User: The target is UPF0145 protein TICRE_06310: MILVNTDYITGKELEMLSLVKGSTIQTKNVGKDISQGLKHLIGGELKAYNEMMNDARALATKRMVEEAISLEADAVVNIRYASAAIMQGAAEVIVYGTAVKFK

The starting nanobody, numbered sequentially along its chain, is: QWQLVESGGGLVQAGGSLRLSCTASGFTFSKFFLGWYRQTAGNEREWVALITPRGYPDYADSVKGRFTISRDNAKNTVYLQMNSLKPEDTAVYYCTASLIDLERGLYTDYWGQGTPVTVSS

The predicted pose of the binder on its target:
């Protein structure tokens, strides 16, 4: 399946199917991992936090794609990512886009 | 060519245990989401478990506390340890591997052929 953030795919006519979305919530385990990794902060980068957020974005994206597959989509266009703090020690990663079929 | 091969299925008494294995050839698991689905006769496939590339597991409510997913990237293998099996767990179990390649704008999903599991009363 093709994934893009543009509203077009060169050489394709698109039929709009639906808005699709995926999300994941990172909880208190994120906070504990960051706290235990504070020693690596002296080294300049929070590797454990970066890797965990990479996984969160990927899992959210996978969930969005599963919704698009259920609609028999050929691609998802207009992909956007968002993240927000929900509460202390918890954050949500959301991805959304438009599932489309090629004409 | 890529391939996913499941093994470890079979017949077991209720309350028993089985360990399913799934080994990849033609690609490496290290960046893939790995998972297990199951299908009973006359029903759609049901998600059972997944494990992220970094090893964080998640489970369907129906199997939480009884099943454990794990991965061994060096052996290119994912496992499903199934304990306290019930007749309701009877199904064909499918291994999956999914790659999200945002640099190429691609989602890739691989499926195994399935391994049958029968739990008798």
């Amino acid at each position: 399946m093709i994934l893009v953030n543009t509203d077009y795919i060169t050489g394709k006519e698109l039929e709009m199917l639906s808005l699709v979305k995926g999300s994941t919530i990172q909880t208190k385990n994120v906070g504990k991992d960051i706290s235990q990794g504070l020693k690596h902060l002296i080294g300049g980068e929070l590797k454990a936090y970066n890797e965990m957020m990479n996984d969160a974005r990927a899992l959210a994206t996978k969930r969005m794609v599963e919704e698009a597959i259920s609609l028999e989509a050929d691609a998802v266009v207009n992909i956007r990512y968002a993240s927000a703090a929900i509460m202390q020690g918890a954050a949500e990663v959301i991805v959304y886009g438009t599932a489309v079929k090629f004409k | 060519q890529w391939q996913l091969v499941e093994s470890g299925g079979g017949l077991v008494q209720a309350g028993g245990s089985l360990r399913l294995s799934c080994t990849a050839s033609g690609f490496t698991f290290s960046k893939f989401f790995l998972g297990w689905y199951r299908q009973t006769a006359g029903n759609e496939r049901e998600w059972v478990a997944l494990i992220t590339p970094r090893g964080y597991p998640d489970y369907a409510d129906s199997v939480k506390g009884r099943f454990t997913i794990s991965r061994d990237n060096a052996k290119n293998t994912v496992y499903l340890q199934m304990n306290s099996l019930k007749p309701e767990d009877t199904a064909v179990y499918y291994c999956t591997a999914s790659l999200i390649d945002l640099e190429r704008g691609l989602y890739t999903d691989y499926w195994g052929q399935g391994t049958p599991v029968t739990v008798s009363s």

Reply: Every structure and binding outcome here comes from prediction rather than measurement.

User: Is Y107I a gain-of-affinity change?

Reply: No, it reduces predicted affinity. In the binder's CDR3, Y107 makes a backbone-to-backbone hydrogen bond with target M1 and rests against the target's helical K62, V65 and I69. With isoleucine, no reliable binding pose emerges, perhaps because it cannot cover that patch as the ring does. The starting design remains the template.

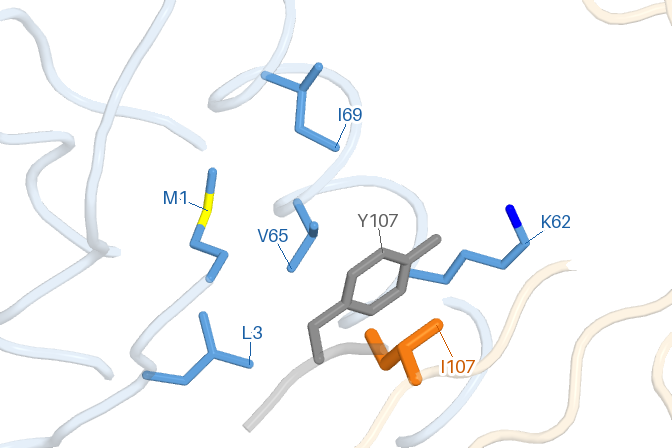
Y107I is shown with the old side chain gray, the new one orange, and target M1, L3, K62, V65 and I69 blue. These views use one predicted model apiece and draw its polar contacts as dashes; a bond that most other predictions lack is treated as absent in the text.

User: Would Y107R make the binder better?

Reply: Probably not; it looks worse. The variant cannot be placed on the target with confidence, so arginine's contacts are unknown. A positive charge may be unwelcome where tyrosine lies against target K62 and the hydrophobic V65 and I69.

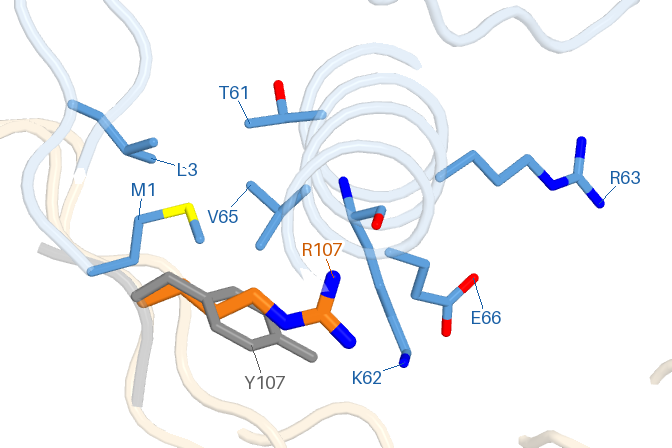
Y107R is laid onto the template's pose near target M1, L3, K62, V65 and E66.

User: What does R54H do to binding?

Reply: It strengthens predicted binding. In CDR2, R54 touches target E51 and D55 and forms a salt bridge with E51. Histidine gives up that bridge but still touches both, and hydrogen-bonds to D55 through its backbone and side chain. Binder T52 also gains packing and a hydrogen bond with D55, suggesting that the shorter residue lets the loop settle around this aspartate. This variant becomes the template.

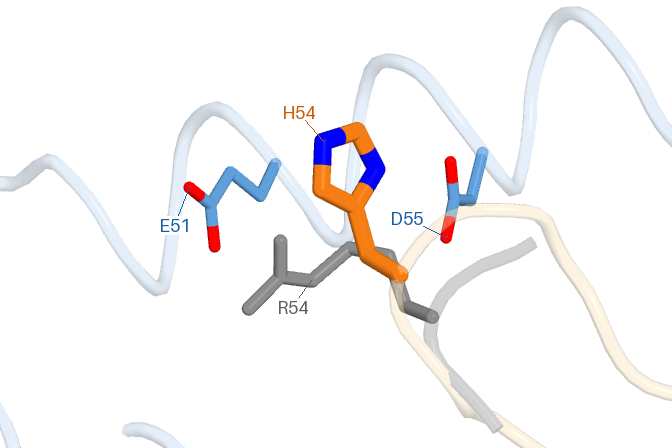
R54H is shown beside target E51 and D55.

User: Is it correct to say that T52R/Y107V outperforms the template?

Reply: No, it is predicted to underperform badly. It replaces both the threonine bonded to target D55 and the tyrosine lying against target L3, K62, V65 and I69. No dependable complex results, and the two effects cannot be separated.

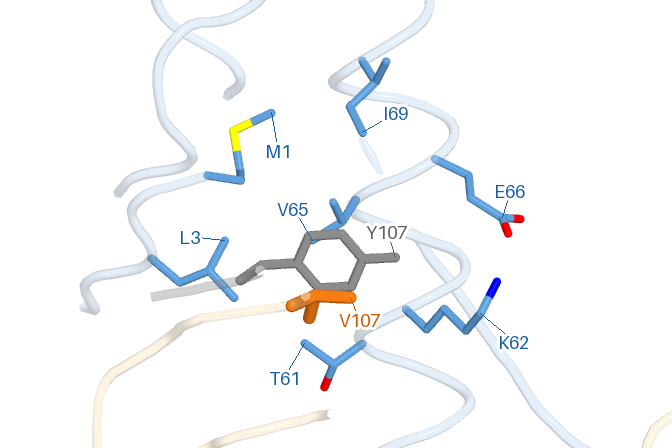
Y107V is shown among target M1, L3, K62, V65 and I69.

User: Does Y107G raise affinity?

Reply: No, predicted affinity falls sharply, and the pose is uncertain. Glycine could in principle keep the backbone bond to target M1, so the likelier cause is the missing ring against target L3 and the helix, perhaps along with a floppier CDR3.

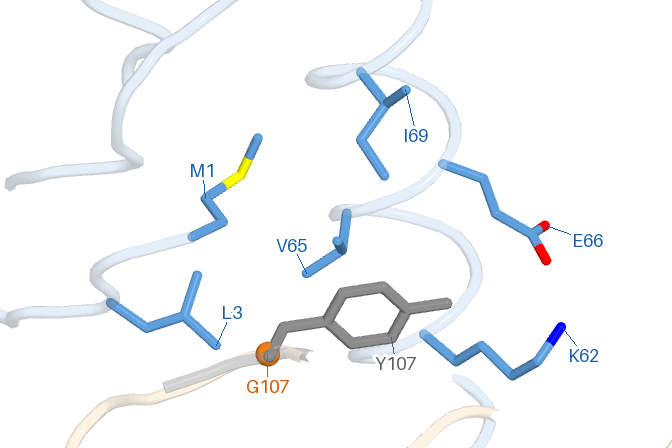
Y107G is shown with target M1, L3, K62, V65 and I69.

User: Would I100M/Y107D improve the binder?

Reply: Probably not; it looks far worse, with no trustworthy pose. In the template, CDR3 residue I100 sits against target T61 and K62. Putting a small, charged aspartate on Y107's largely hydrophobic patch is plausibly costly, though methionine may contribute too.

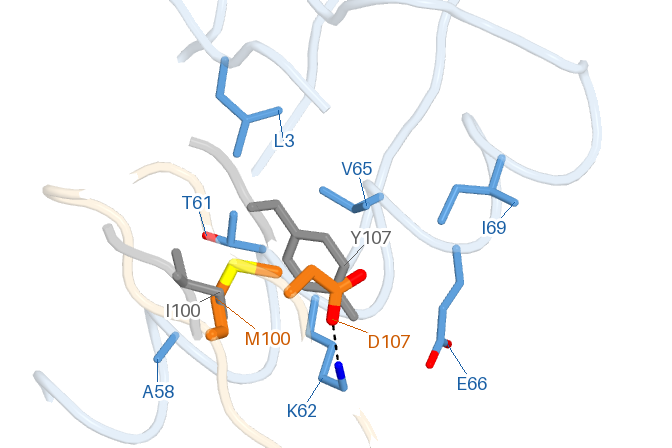
I100M/Y107D is shown near target L3, A58, T61, K62 and V65.

User: How does G105L affect binding?

Reply: It weakens predicted binding. G105 in CDR3 pairs its backbone with that of L3, on a target strand. Leucine touches target V4 but loses this hydrogen bond, apparently a poor trade.

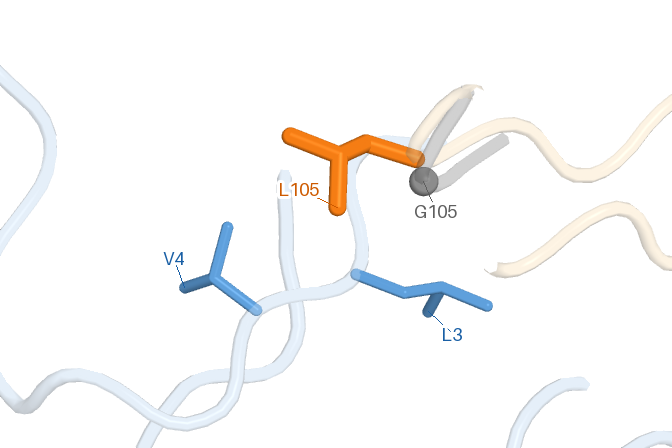
G105L is shown beside target L3 and V4.

User: Does I100M/L102S outperform the template?

Reply: No, its computed binding is much weaker. In the template's CDR3, I100 contacts target T61 and K62, while L102 only grazes target L3 and Y81. The variant has no well-defined placement, so the contacts cannot say which change is responsible.

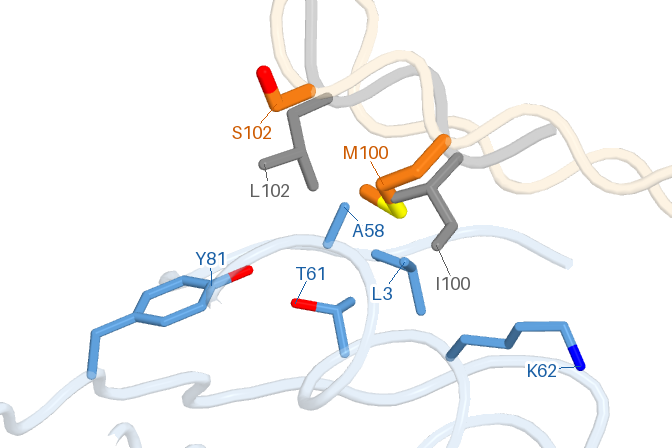
I100M/L102S is shown with target L3, A58, T61, K62 and Y81.

User: Is T52R/S98L a gain in affinity?

Reply: No, expected affinity drops steeply. Binder T52 hydrogen-bonds to target D55, and S98 in CDR3 lies against target K62. Both replacements are bulkier and might crowd the interface, but without a credible pose that remains a guess.

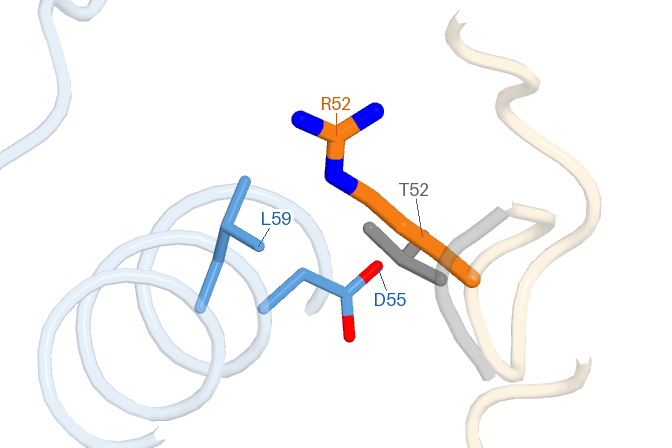
T52R is shown near target D55 and L59.

User: Would F33I make the binder better?

Reply: Probably, yes, and by a wide margin. In CDR1, F33 contacts A58, L59 and K62 on the target helix, and isoleucine keeps A58 and K62. Around it, binder L50 reaches K62, T52 reaches L59, and S98 gains a hydrogen bond to K62, although I100 loses K62 and Y107 loses target I69. The smaller side chain may let its neighbours sit closer to the helix. F33I joins R54H in the template.

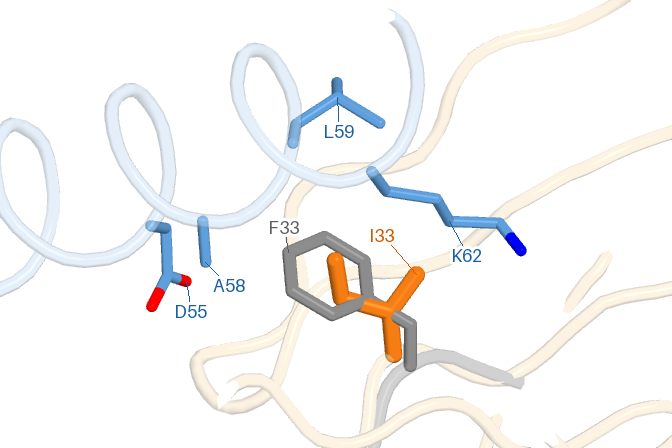
F33I is shown against target D55, A58, L59 and K62.

User: What does G105F do to binding?

Reply: Nothing notable; predicted binding holds steady. Phenylalanine keeps the backbone bond to target L3 and touches target V4, while binder Y107 adds packing with target M1. Set beside G105L, this suggests that the backbone bond matters more than touching V4. The template keeps glycine.

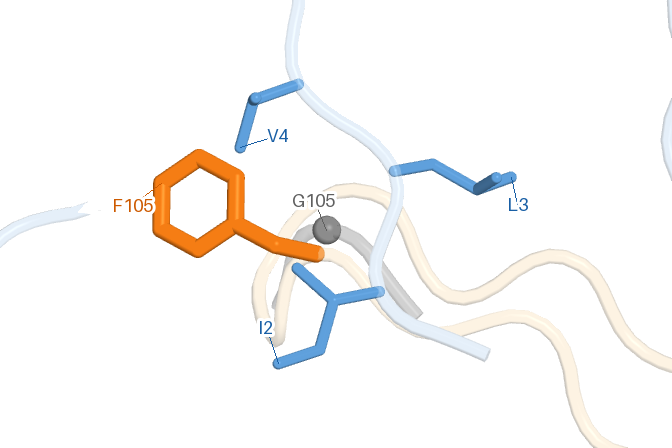
G105F is shown along target I2, L3 and V4.

User: Is it fair to say that H54V/G105E outperforms the template?

Reply: No, it is predicted to fall far short. Valine still touches target E51 and D55 and keeps the backbone bond to D55, but lacks histidine's side-chain bond. Glutamate keeps the backbone pairing with target L3 and touches V4. Binder Y56 loses its packing against target M52 and D55, and L50 shifts from target K62 to L59. A loosened CDR2, a charge beside hydrophobic V4, or both could be responsible.

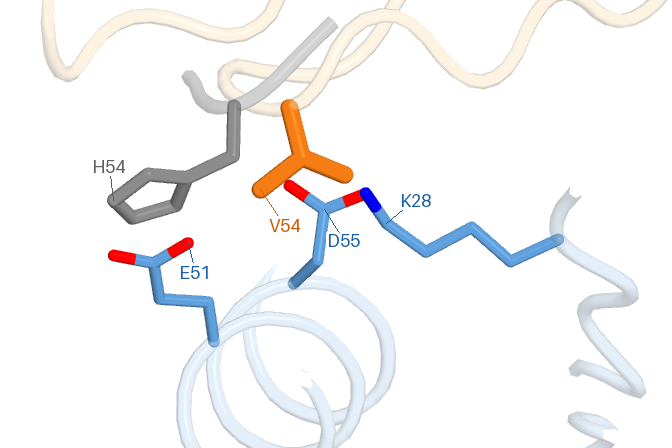
H54V is shown with target K28, E51 and D55.

User: Is S98D a gain-of-affinity change?

Reply: No, predicted affinity is about unchanged. Aspartate turns serine's hydrogen bond with target K62 into a salt bridge. Binder L50 moves from K62 to target L59 and Y107 gains packing with target M1, while T52 loses L59 and I100 loses target A58. The gains and losses seem to cancel, and serine stays.

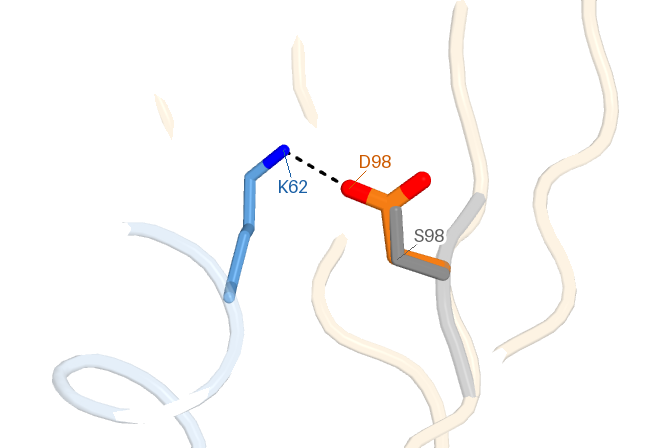
S98D is shown beside target K62.

User: Would T52H/G55K make a better binder?

Reply: Probably not; it looks much worse. Histidine still touches target D55 and L59 but lacks threonine's hydrogen bond to D55. Binder G55, also in CDR2, only brushes that aspartate, and lysine finds no lasting partner. Binder H54 loses its backbone bond to D55, Y56 its packing there, and L50 its contact with target K62. Disruption around D55 is a likely cause, though neither change is isolated.

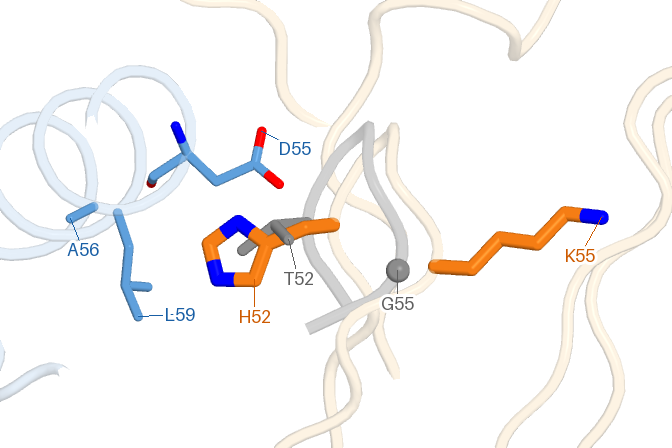
T52H/G55K is shown near target D55, A56 and L59.

User: What does T52E do to binding?

Reply: It greatly weakens modelled binding and leaves the pose unresolved. Threonine touches target L59 and hydrogen-bonds to target D55. Glutamate is longer, cannot normally donate that bond, and probably repels the aspartate.

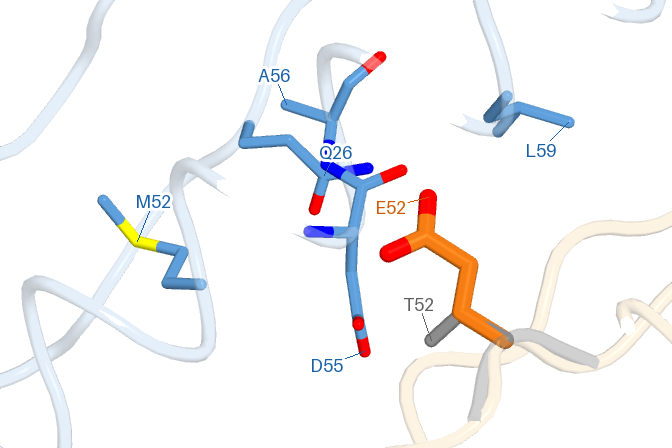
T52E is laid onto the template's pose near target Q26, M52, D55, A56 and L59.

User: Does G55R outperform the template?

Reply: No, predicted performance is on par. Arginine, like glycine, hardly meets target D55, and binder T52 loses its contact with target L59. Tolerance of a long, positive residue here hints that T52H is the costlier half of T52H/G55K. The template is unchanged.

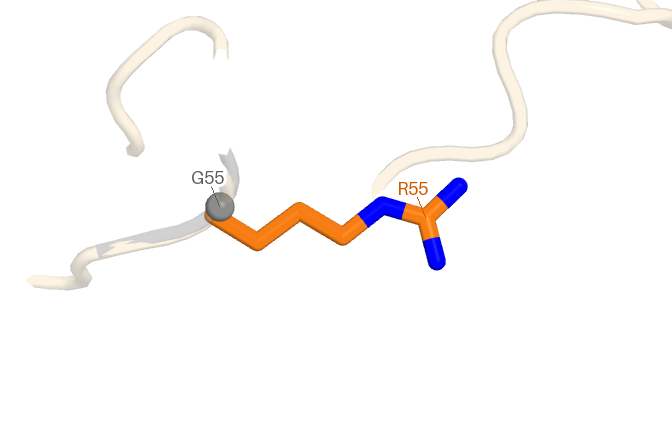
G55R is shown with no target residue close enough to draw.

User: Does I100V/L102Y raise affinity?

Reply: Yes, predicted affinity improves. Valine keeps isoleucine's contact with target T61 but not A58. Where leucine only skims target Y81, tyrosine lies against target R57, and aromatic rings often pair well with arginine. Binder I33 and L50 gain target L59, while T52 loses it and L50 leaves target K62. Neither change can take the credit alone, and both enter the template.

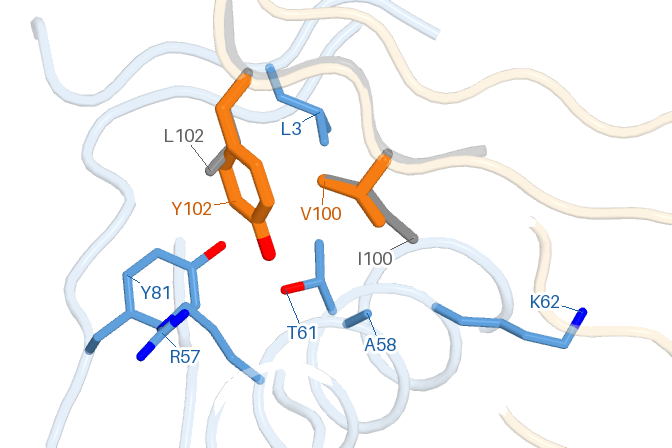
I100V/L102Y is shown with target R57, A58, T61, K62 and Y81.

User: Would I33E make the binder better?

Reply: Probably not; it looks worse. Glutamate forms a salt bridge with target K62 but gives up isoleucine's contacts with target A58 and L59. Binder S98 loses its hold on K62 and P53 leaves target D55, though V100 gains A58. The charge pair apparently cannot repay the lost packing and hydrogen bond.

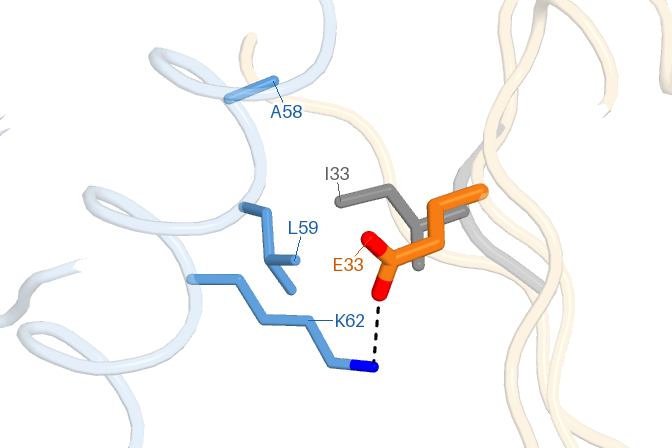
I33E is shown against target A58, L59 and K62.

User: What does T52E do to binding on the current template?

Reply: It severely weakens predicted binding here too, and no convincing complex forms. The template's T52 still hydrogen-bonds to target D55, so placing two negative charges together is again the likely problem.

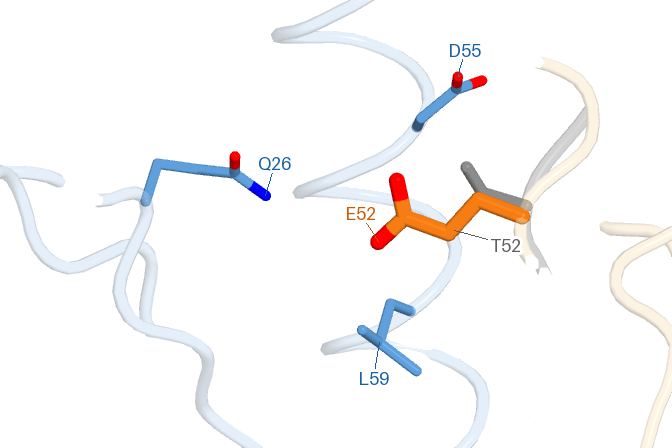
T52E is shown near target Q26, D55 and L59.

User: Which design comes out best overall?

Reply: The F33I/R54H/I100V/L102Y variant has a confidently modelled interface and is predicted to bind far better than the start. Its sequence is: QWQLVESGGGLVQAGGSLRLSCTASGFTFSKFILGWYRQTAGNEREWVALITPHGYPDYADSVKGRFTISRDNAKNTVYLQMNSLKPEDTAVYYCTASLVDYERGLYTDYWGQGTPVTVSS

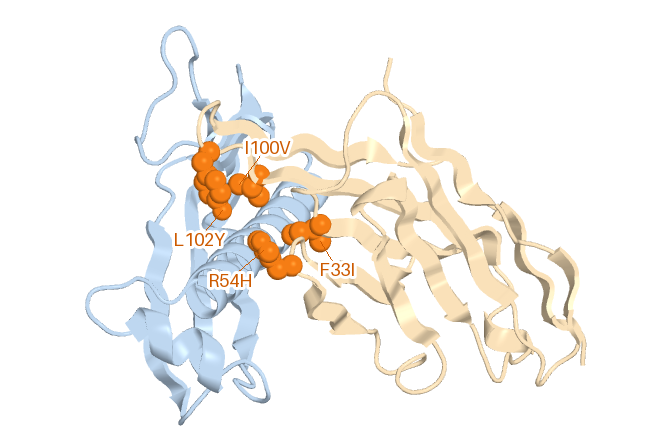
The whole complex is shown with the target pale blue, the binder pale orange, and the side chains changed by F33I/R54H/I100V/L102Y as orange spheres.

User: What does this target want from a binder?

Reply: The predictions favor a CDR2 that surrounds target D55 with hydrogen bonds from T52 and H54. In CDR1, they prefer compact, hydrophobic isoleucine at 33 to phenylalanine or glutamate against target A58, L59 and K62. In CDR3, they favor the ring of Y107 across target L3, K62 and V65, backbone pairing from 105 and 107 to target L3 and M1, and V100 with Y102, as a pair, against target T61 and R57.

Binder Y56 and framework Y37 hydrogen-bond to target K28 and E66 respectively, and binder D58 forms a salt bridge with target R63, though no variant tests these positions.

The predictions argue against replacing Y107, putting an acid or probably any bulky residue at 52, and losing the backbone bond at 105. New salt bridges to target K62 bring no computed gain, so close packing and well-placed hydrogen bonds appear to count for more than added charge.